# Substitutions in an antibody Fv against a streptococcal DUF4298 protein

The target is a DUF4298 domain-containing protein from Streptococcus: MEARKRVEEMEKIFNRQLELNQSLSDSMAQLNQEQSTYLQLLDYYQSQTYMEDLDLSNKGYFNGIPCGVLSEDGVYNLLFDRTNLASQLRELADMLEQ

The starting Fv, numbered sequentially along each chain (H: heavy, L: light, target residues unprefixed), is: VH: EVQLQESGPSLVKPSQTLSLTCSVTGDSVSNRFWNWIRKFPGNKLEYMGYILFNGITKYSPSLKSRISITRDTSKNQHYLQLNSVTSEDTATYYCASQDISRLILLDYWGQGTTLTVSS VL: DIVMTQSHKFMSTSVGHRVSITCKASQDIKKNLAWYQQKPGQSPKLLIYWASTRHTGVPDRFTGSGSGTDFTLTISNVQSEDLADYFCQQVESKPFTFGGGTKLEIK

Co-folded model of the target and the binder:
Amino acid sequence: MEARKRVEEMEKIFNRQLELNQSLSDSMAQLNQEQSTYLQLLDYYQSQTYMEDLDLSNKGYFNGIPCGVLSEDGVYNLLFDRTNLASQLRELADMLEQ
Amino acid sequence: EVQLQESGPSLVKPSQTLSLTCSVTGDSVSNRFWNWIRKFPGNKLEYMGYILFNGITKYSPSLKSRISITRDTSKNQHYLQLNSVTSEDTATYYCASQDISRLILLDYWGQGTTLTVSS
Amino acid sequence: DIVMTQSHKFMSTSVGHRVSITCKASQDIKKNLAWYQQKPGQSPKLLIYWASTRHTGVPDRFTGSGSGTDFTLTISNVQSEDLADYFCQQVESKPFTFGGGTKLEIK
């Protein structure tokens, strides 16, 4: 078990931790930056316009384009995932302070 | 803060339609899902369904053929209808709210109204 | 549907003691579990979500634990006002089903 092997293993771990930290920071920055755009989606989901677009979707008006936003549970599942993410981030914050 | 209050008849005959009102005061009714839950004799809770301000509804599959949830946004009220009731629908009925940003939380509940289905 | 089982319908304890109420899910729900308290003559009140996170204003003598299929609500230093029904609810998948409840009594 030579010192070179030990340093190579620790360098690999070190670089992986740097990568994970940067990736998380970038993702958090993007979420913060796009909050107003998210709120536009939330307002749309609650609007009468959303109901009108659902009716158009049921008549085939949007055939040929992606319209997962109009699926039965698409936006609801996004809101659910976002709620769970907030809980996960609180739990992760505790782990990072250990 | 949100306050909810259920109202309606306490007795309904078998085969008739149960109709209940939830009146909401406090904060705006927007940005919340408005839920109906019932508690049977013997303490079992059953989630029935929800309505969003724009009229989007979702119902428990076991009730889907009999249930209707509607709202009147000008009165800050939402309504539960359950058709073709039997004695098995005897329960205490609650309305409850869910913040749209925190869907896993039924954070505000009404006091409940007991409804009996009997001849 | 995911079946939530609370194996003890009734539990008795004394003031100052510790009690644990269990809840089992019929399949993996990760940490998507909430606990509610319903005192006599009152509406249910949210205690715990995400299996272990206390809702605002809930005393720290209430602790939630578990993940996957096995969950526990622990009440340390039980107080007389903790006399209530306790319900778990899974929020992993619709319909978001409840456990059968556990009634806590004070001797």

Every structure and every change in binding here is computed rather than measured.

Step 1. The takeaway for H:L52→F/L:K31→L is that predicted binding deteriorates sharply. In the starting design, H:L52 of CDR-H2 rests against Y45 and Q46, while L:K31 of CDR-L1 forms a salt bridge with E91. A phenyl ring may crowd the first site, and leucine cannot pair with a carboxylate. The variant cannot be placed reliably on the target, though, so these remain guesses at the cause. We keep the starting design.

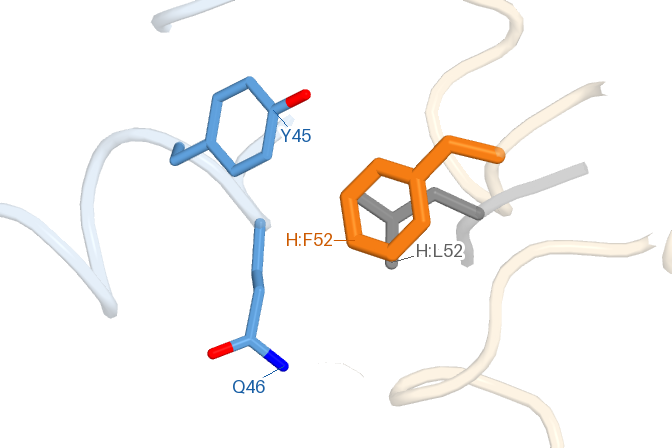
H:L52→F beside Y45 and Q46, with the old side chain gray, the new one orange and target residues blue. Only one of the repeated predictions is pictured each time, with dashes for its possible hydrogen bonds; the text goes by what most predictions agree on, which may be fewer bonds.

Step 2. In terms of modelled binding, H:F33→A/H:I100→V is a large setback from the starting design. H:F33 of CDR-H1 lies against Y76, and H:I100 of CDR-H3 sits among L42, Y45, Q46 and L79. Both substitutions remove hydrophobic bulk, plausibly leaving gaps, but there is no trustworthy model of the complex to confirm it. Neither is kept.

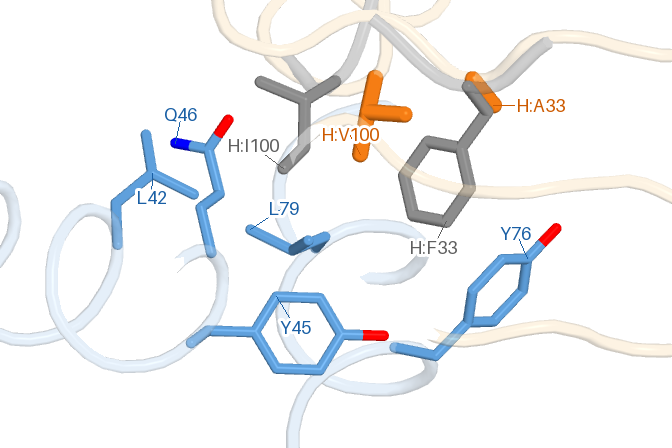
H:F33→A/H:I100→V laid onto the earlier design's pose, with L42, Y45, Q46, Y76 and L79.

Step 3. Compared with the starting design, H:I104→H ranks higher for predicted binding. The histidine preserves this CDR-H3 position's packing against F80 and T83 and adds a hydrogen bond to N84, which gives up its bond to L:N32. An imidazole probably suits this boundary between apolar and polar surface because it can both pack and hydrogen-bond. This becomes the best design so far.

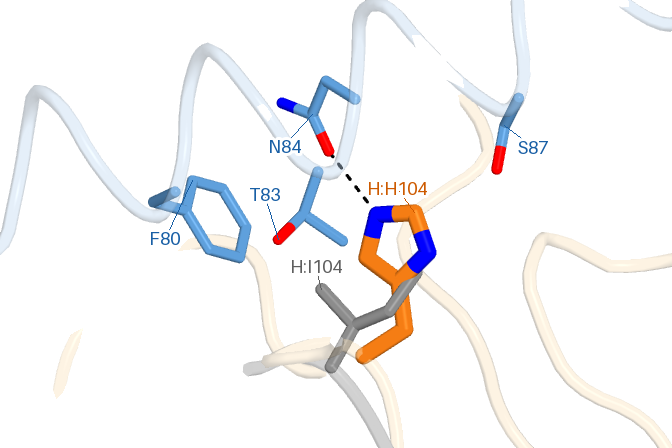
H:I104→H with F80, T83, N84 and S87.

Step 4. Set H:I56→L/L:K94→R against the best design so far, and the variant is expected to bind tighter. In CDR-H2, H:L56 still touches Y45 and M51, though here it misses the target's Y50. In CDR-L3, H:I56's fellow site, position L:94, keeps its salt bridge to D73 and its contact with Y76 as arginine. The contacts do not explain the gain or say which substitution earns it. Both go forward.

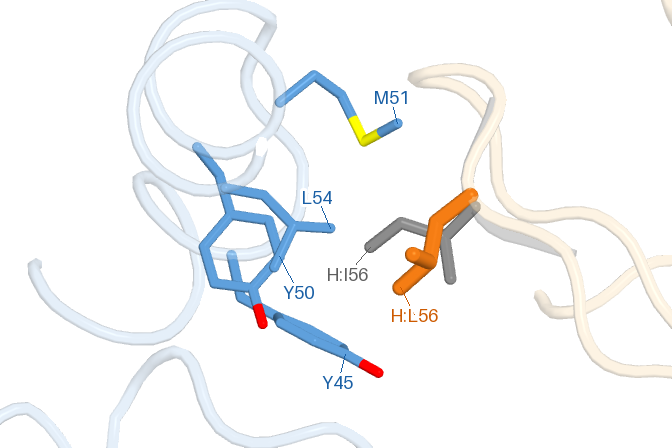
H:I56→L with target residues Y45, Y50, M51 and L54.

Step 5. Against the target, L:W50→Y/L:R94→K is predicted to perform on par with the best design so far. L:W50 of CDR-L2 spans N84, S87, Q88 and E91 and hydrogen-bonds to E91; tyrosine retains only the packing against S87 and E91. Neighbours may compensate, as H:H104 settles against N84, L:N32 bonds to it again and L:V91 meets F80. L:K94 makes the same contacts as the arginine. We adopt neither.

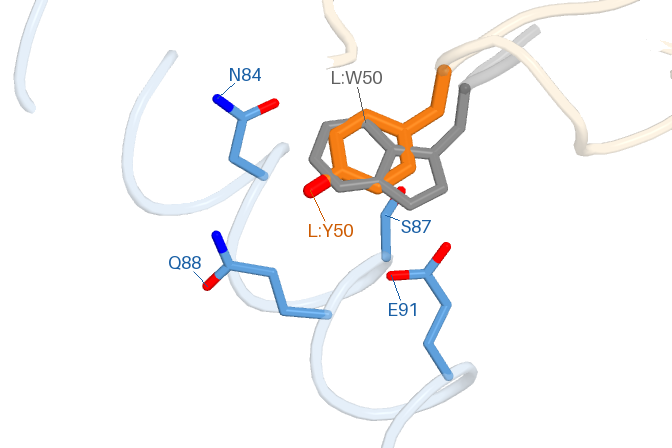
L:W50→Y with N84, S87, Q88 and E91.

Step 6. For H:L103→I/L:W50→E, the upshot is that computed binding deteriorates. In CDR-H3, isoleucine keeps the leucine's contacts with Y76, L79 and F80 and its backbone hydrogen bond to T83. L:E50 gains a salt bridge to R90 but retains only S87 of the tryptophan's partners, and the bridge from L:K31 to E91 breaks. I suspect the lost ring and the acid near E91, although the substitutions are not separated. Both are dropped.

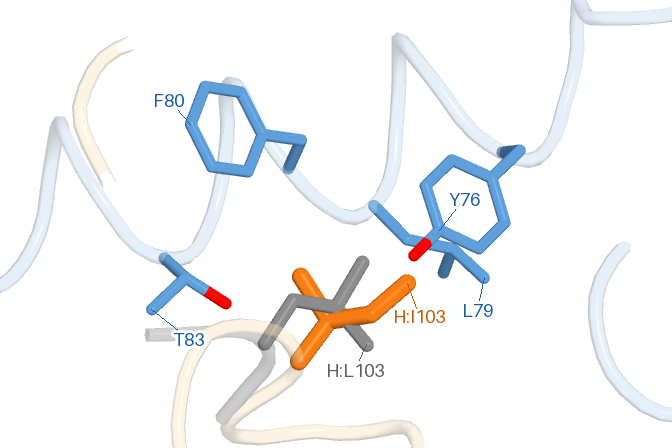
H:L103→I with Y76, L79, F80 and T83.

Step 7. In predicted binding, H:Y50→W/H:R102→Q is an improvement over the best design so far. Either ring at H:50, in CDR-H2, lies against Y76, and either residue at H:102, in CDR-H3, only grazes T83. Nearby, H:H104 gains packing against N84 while H:S101 loses its backbone bond to T83. The broader indole may cover Y76 better, or shedding a positive charge may help. We carry both forward.

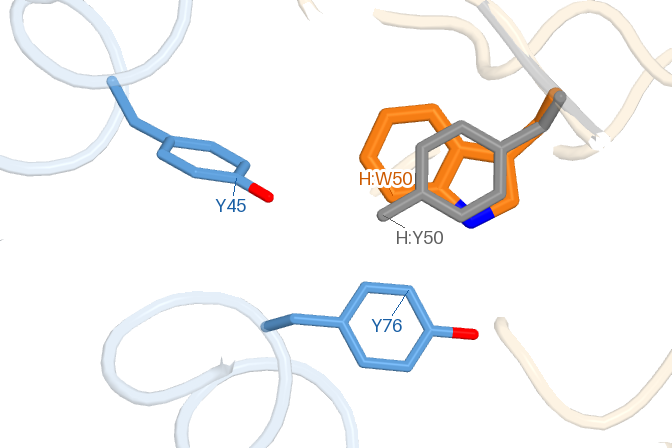
H:Y50→W with Y45 and Y76.

Step 8. Benchmarked against the best design so far, H:W50→Y/L:V91→P ranks about equally for modelled binding. Tyrosine still meets Y76, and proline in CDR-L3 skims F80 as valine does. Packing lapses between H:F33 and Y45, H:H104 and F80, and L:W50 and Q88, without evident cost. That cautions against crediting step 7 to tryptophan alone. The design stays as it is.

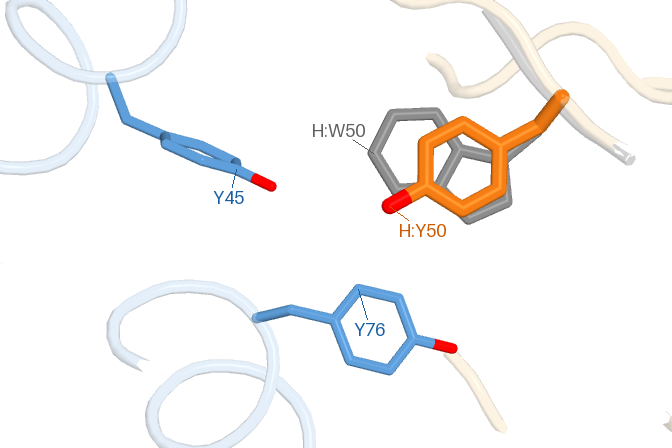
H:W50→Y with Y45 and Y76.

Step 9. H:V29→I/H:S101→T and the best design so far are expected to bind about the same. Neither residue at H:29, in CDR-H1, stays in contact with the target. H:T101 restores the CDR-H3 backbone bond to T83, but H:N31 loses its backbone bond to Q46 and H:F33 leaves L79, so the changes may cancel. Neither is retained.

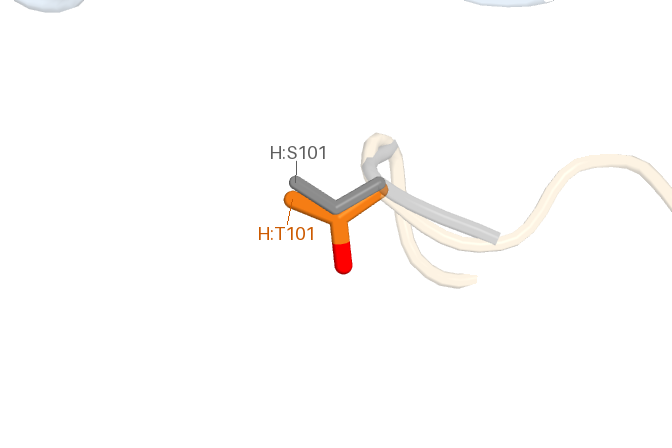
H:S101→T, with no target residue near enough to draw.

Step 10. H:W50→V/L:E92→I is predicted to perform worse against the target than the best design so far. Valine no longer reaches Y76, and L:92 in CDR-L3 loses its glancing contact with F80. H:L52 picks up Y76 and H:F53 meets Y45 and Q46, while H:F33 leaves Y45 and L79 and H:N31 loses its backbone bond. Removing the aromatic ring beside Y76 seems the likelier cause. We discard the pair.

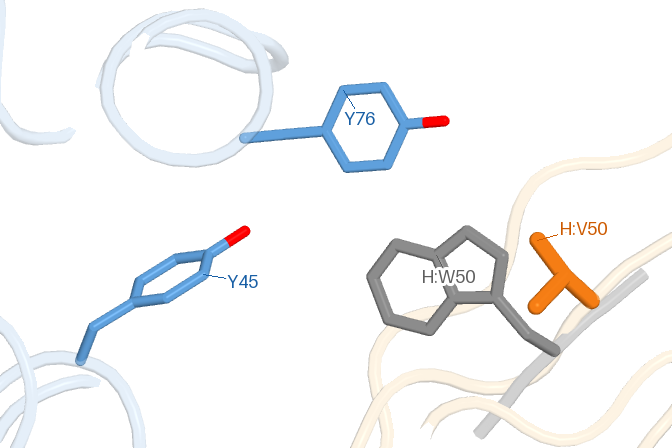
H:W50→V with Y45 and Y76.

Step 11. The takeaway for H:F53→G/H:S101→T is that computed binding holds steady. H:53, in CDR-H2, has no persistent target contact before or after, which probably explains why its ring can go. The trade seen in step 9 recurs: H:T101 bonds to T83, while H:N31 loses its backbone bond and H:F33 leaves L79. Nothing is carried forward.

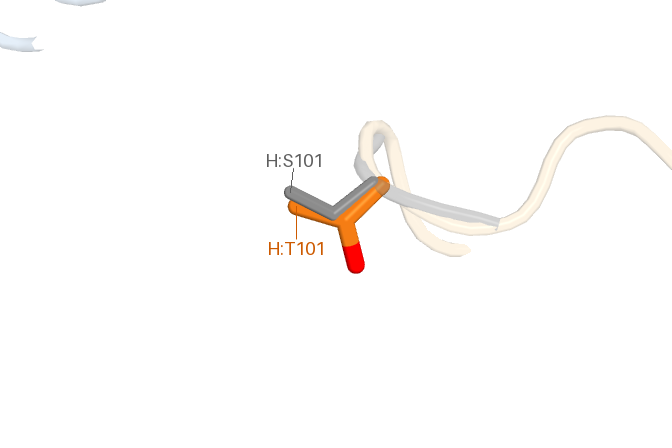
H:S101→T, with no target residue within drawing range.

Step 12. In modelled binding, H:W50→Y/H:N54→L falls behind the best design so far. H:N54 of CDR-H2 hydrogen-bonds to the backbone of Y45 and S47 and nestles against Q46, S47 and M51. Leucine keeps only M51; H:F53 takes up that packing, while H:F33 leaves Y45 and H:H104 leaves F80. Since H:Y50 still touches Y76 and is tolerated in step 8, the missing amide is the likely culprit. Both are dropped.

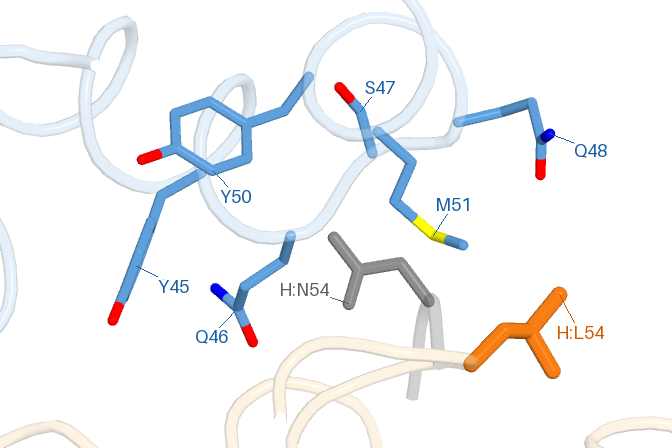
H:N54→L with target residues Y45, Q46, S47, Q48, Y50 and M51.

Step 13. Next to the best design so far, H:Q102→N/H:L105→T ranks about level for predicted binding. The shorter amide still just brushes T83, and H:105, also in CDR-H3, makes no lasting contact either way. Packing of H:F33 against Y45 and H:H104 against N84 is lost. Both substituted positions look peripheral, and we leave them unchanged.

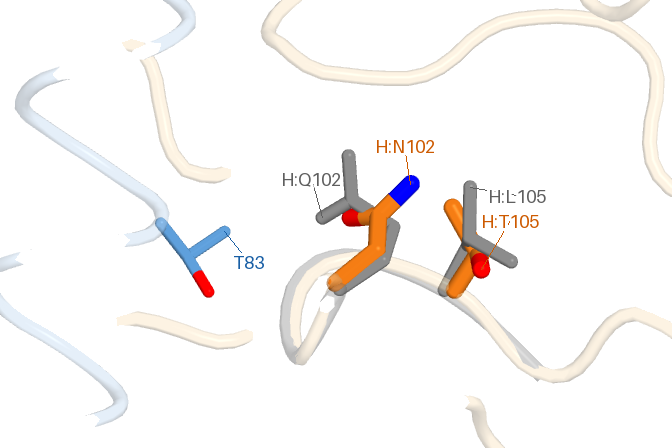
H:Q102→N/H:L105→T with T83.

Step 14. Put H:N31→D/L:E92→I beside the best design so far, and they are expected to bind about equally. In CDR-H1, aspartate keeps a hydrogen bond to Q46, though the backbone bond goes. L:I92 grazes F80 as glutamate does, and its tolerance here points further toward H:W50→V as the problem in step 10. Neither substitution is adopted.

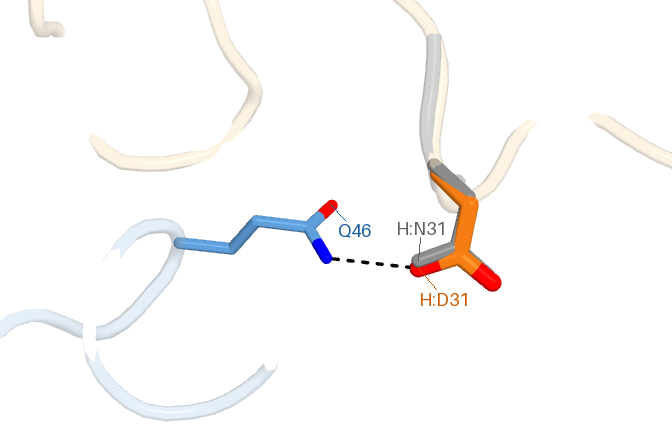
H:N31→D with Q46.

Step 15. Against the target, H:L103→G/L:W50→H is predicted to perform far worse than the best design so far. Glycine gives up the leucine's packing against Y76, L79 and F80 and its backbone bond to T83, leaving only marginal contact. L:H50 touches N84 and bonds to S87 but misses Q88 and E91. Elsewhere, H:K58 loses its salt bridges to E72 and D73, H:H104 leaves T83, and both H:Q98 and H:H104 bond to Y76. This suggests a wider rearrangement, to which either substitution could contribute. Neither is kept.

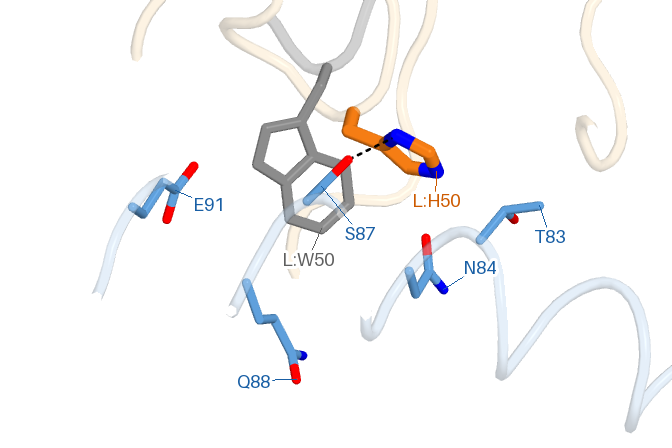
L:W50→H with T83, N84, S87, Q88 and E91.

The best design overall comes from step 7 and carries H:Y50→W/H:I56→L/H:R102→Q/H:I104→H/L:K94→R. It is predicted to bind far better than the start, with moderate confidence in the modelled interface.

Its sequence is: VH: EVQLQESGPSLVKPSQTLSLTCSVTGDSVSNRFWNWIRKFPGNKLEYMGWILFNGLTKYSPSLKSRISITRDTSKNQHYLQLNSVTSEDTATYYCASQDISQLHLLDYWGQGTTLTVSS VL: DIVMTQSHKFMSTSVGHRVSITCKASQDIKKNLAWYQQKPGQSPKLLIYWASTRHTGVPDRFTGSGSGTDFTLTISNVQSEDLADYFCQQVESRPFTFGGGTKLEIK

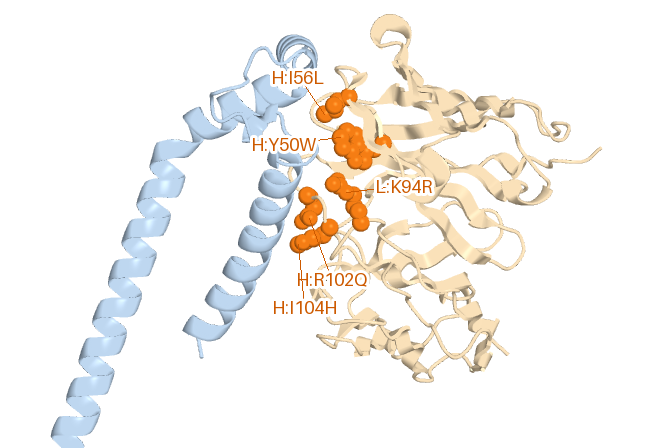
The whole final complex, with the target pale blue, the binder pale orange and side chains that differ from the start as orange spheres.

The predictions favor hydrophobic cover over the target's Y45, Y76, L79 and F80: aromatics at H:33 and H:50, and full-sized aliphatic side chains at H:52, H:56, H:100 and H:103. Where that surface meets N84, they favor histidine at H:104, the only substitution whose benefit is isolated. Around this core, they favor an amide at H:54 for the target's backbone, a hydrogen-bonding partner for Q46 at H:31, and tryptophan or tyrosine at L:50. Positive charges at H:58, L:94 and L:31 complement the acidic E72, D73 and E91.

Judging from paired substitutions, the things to avoid are stripping bulk from the core, enlarging H:52, putting leucine at H:54 or L:31, and placing an acid or histidine at L:50. Positions with little or no contact, such as H:29, H:53, H:105 and L:91, appear tolerant of the changes tried but offer no predicted gain.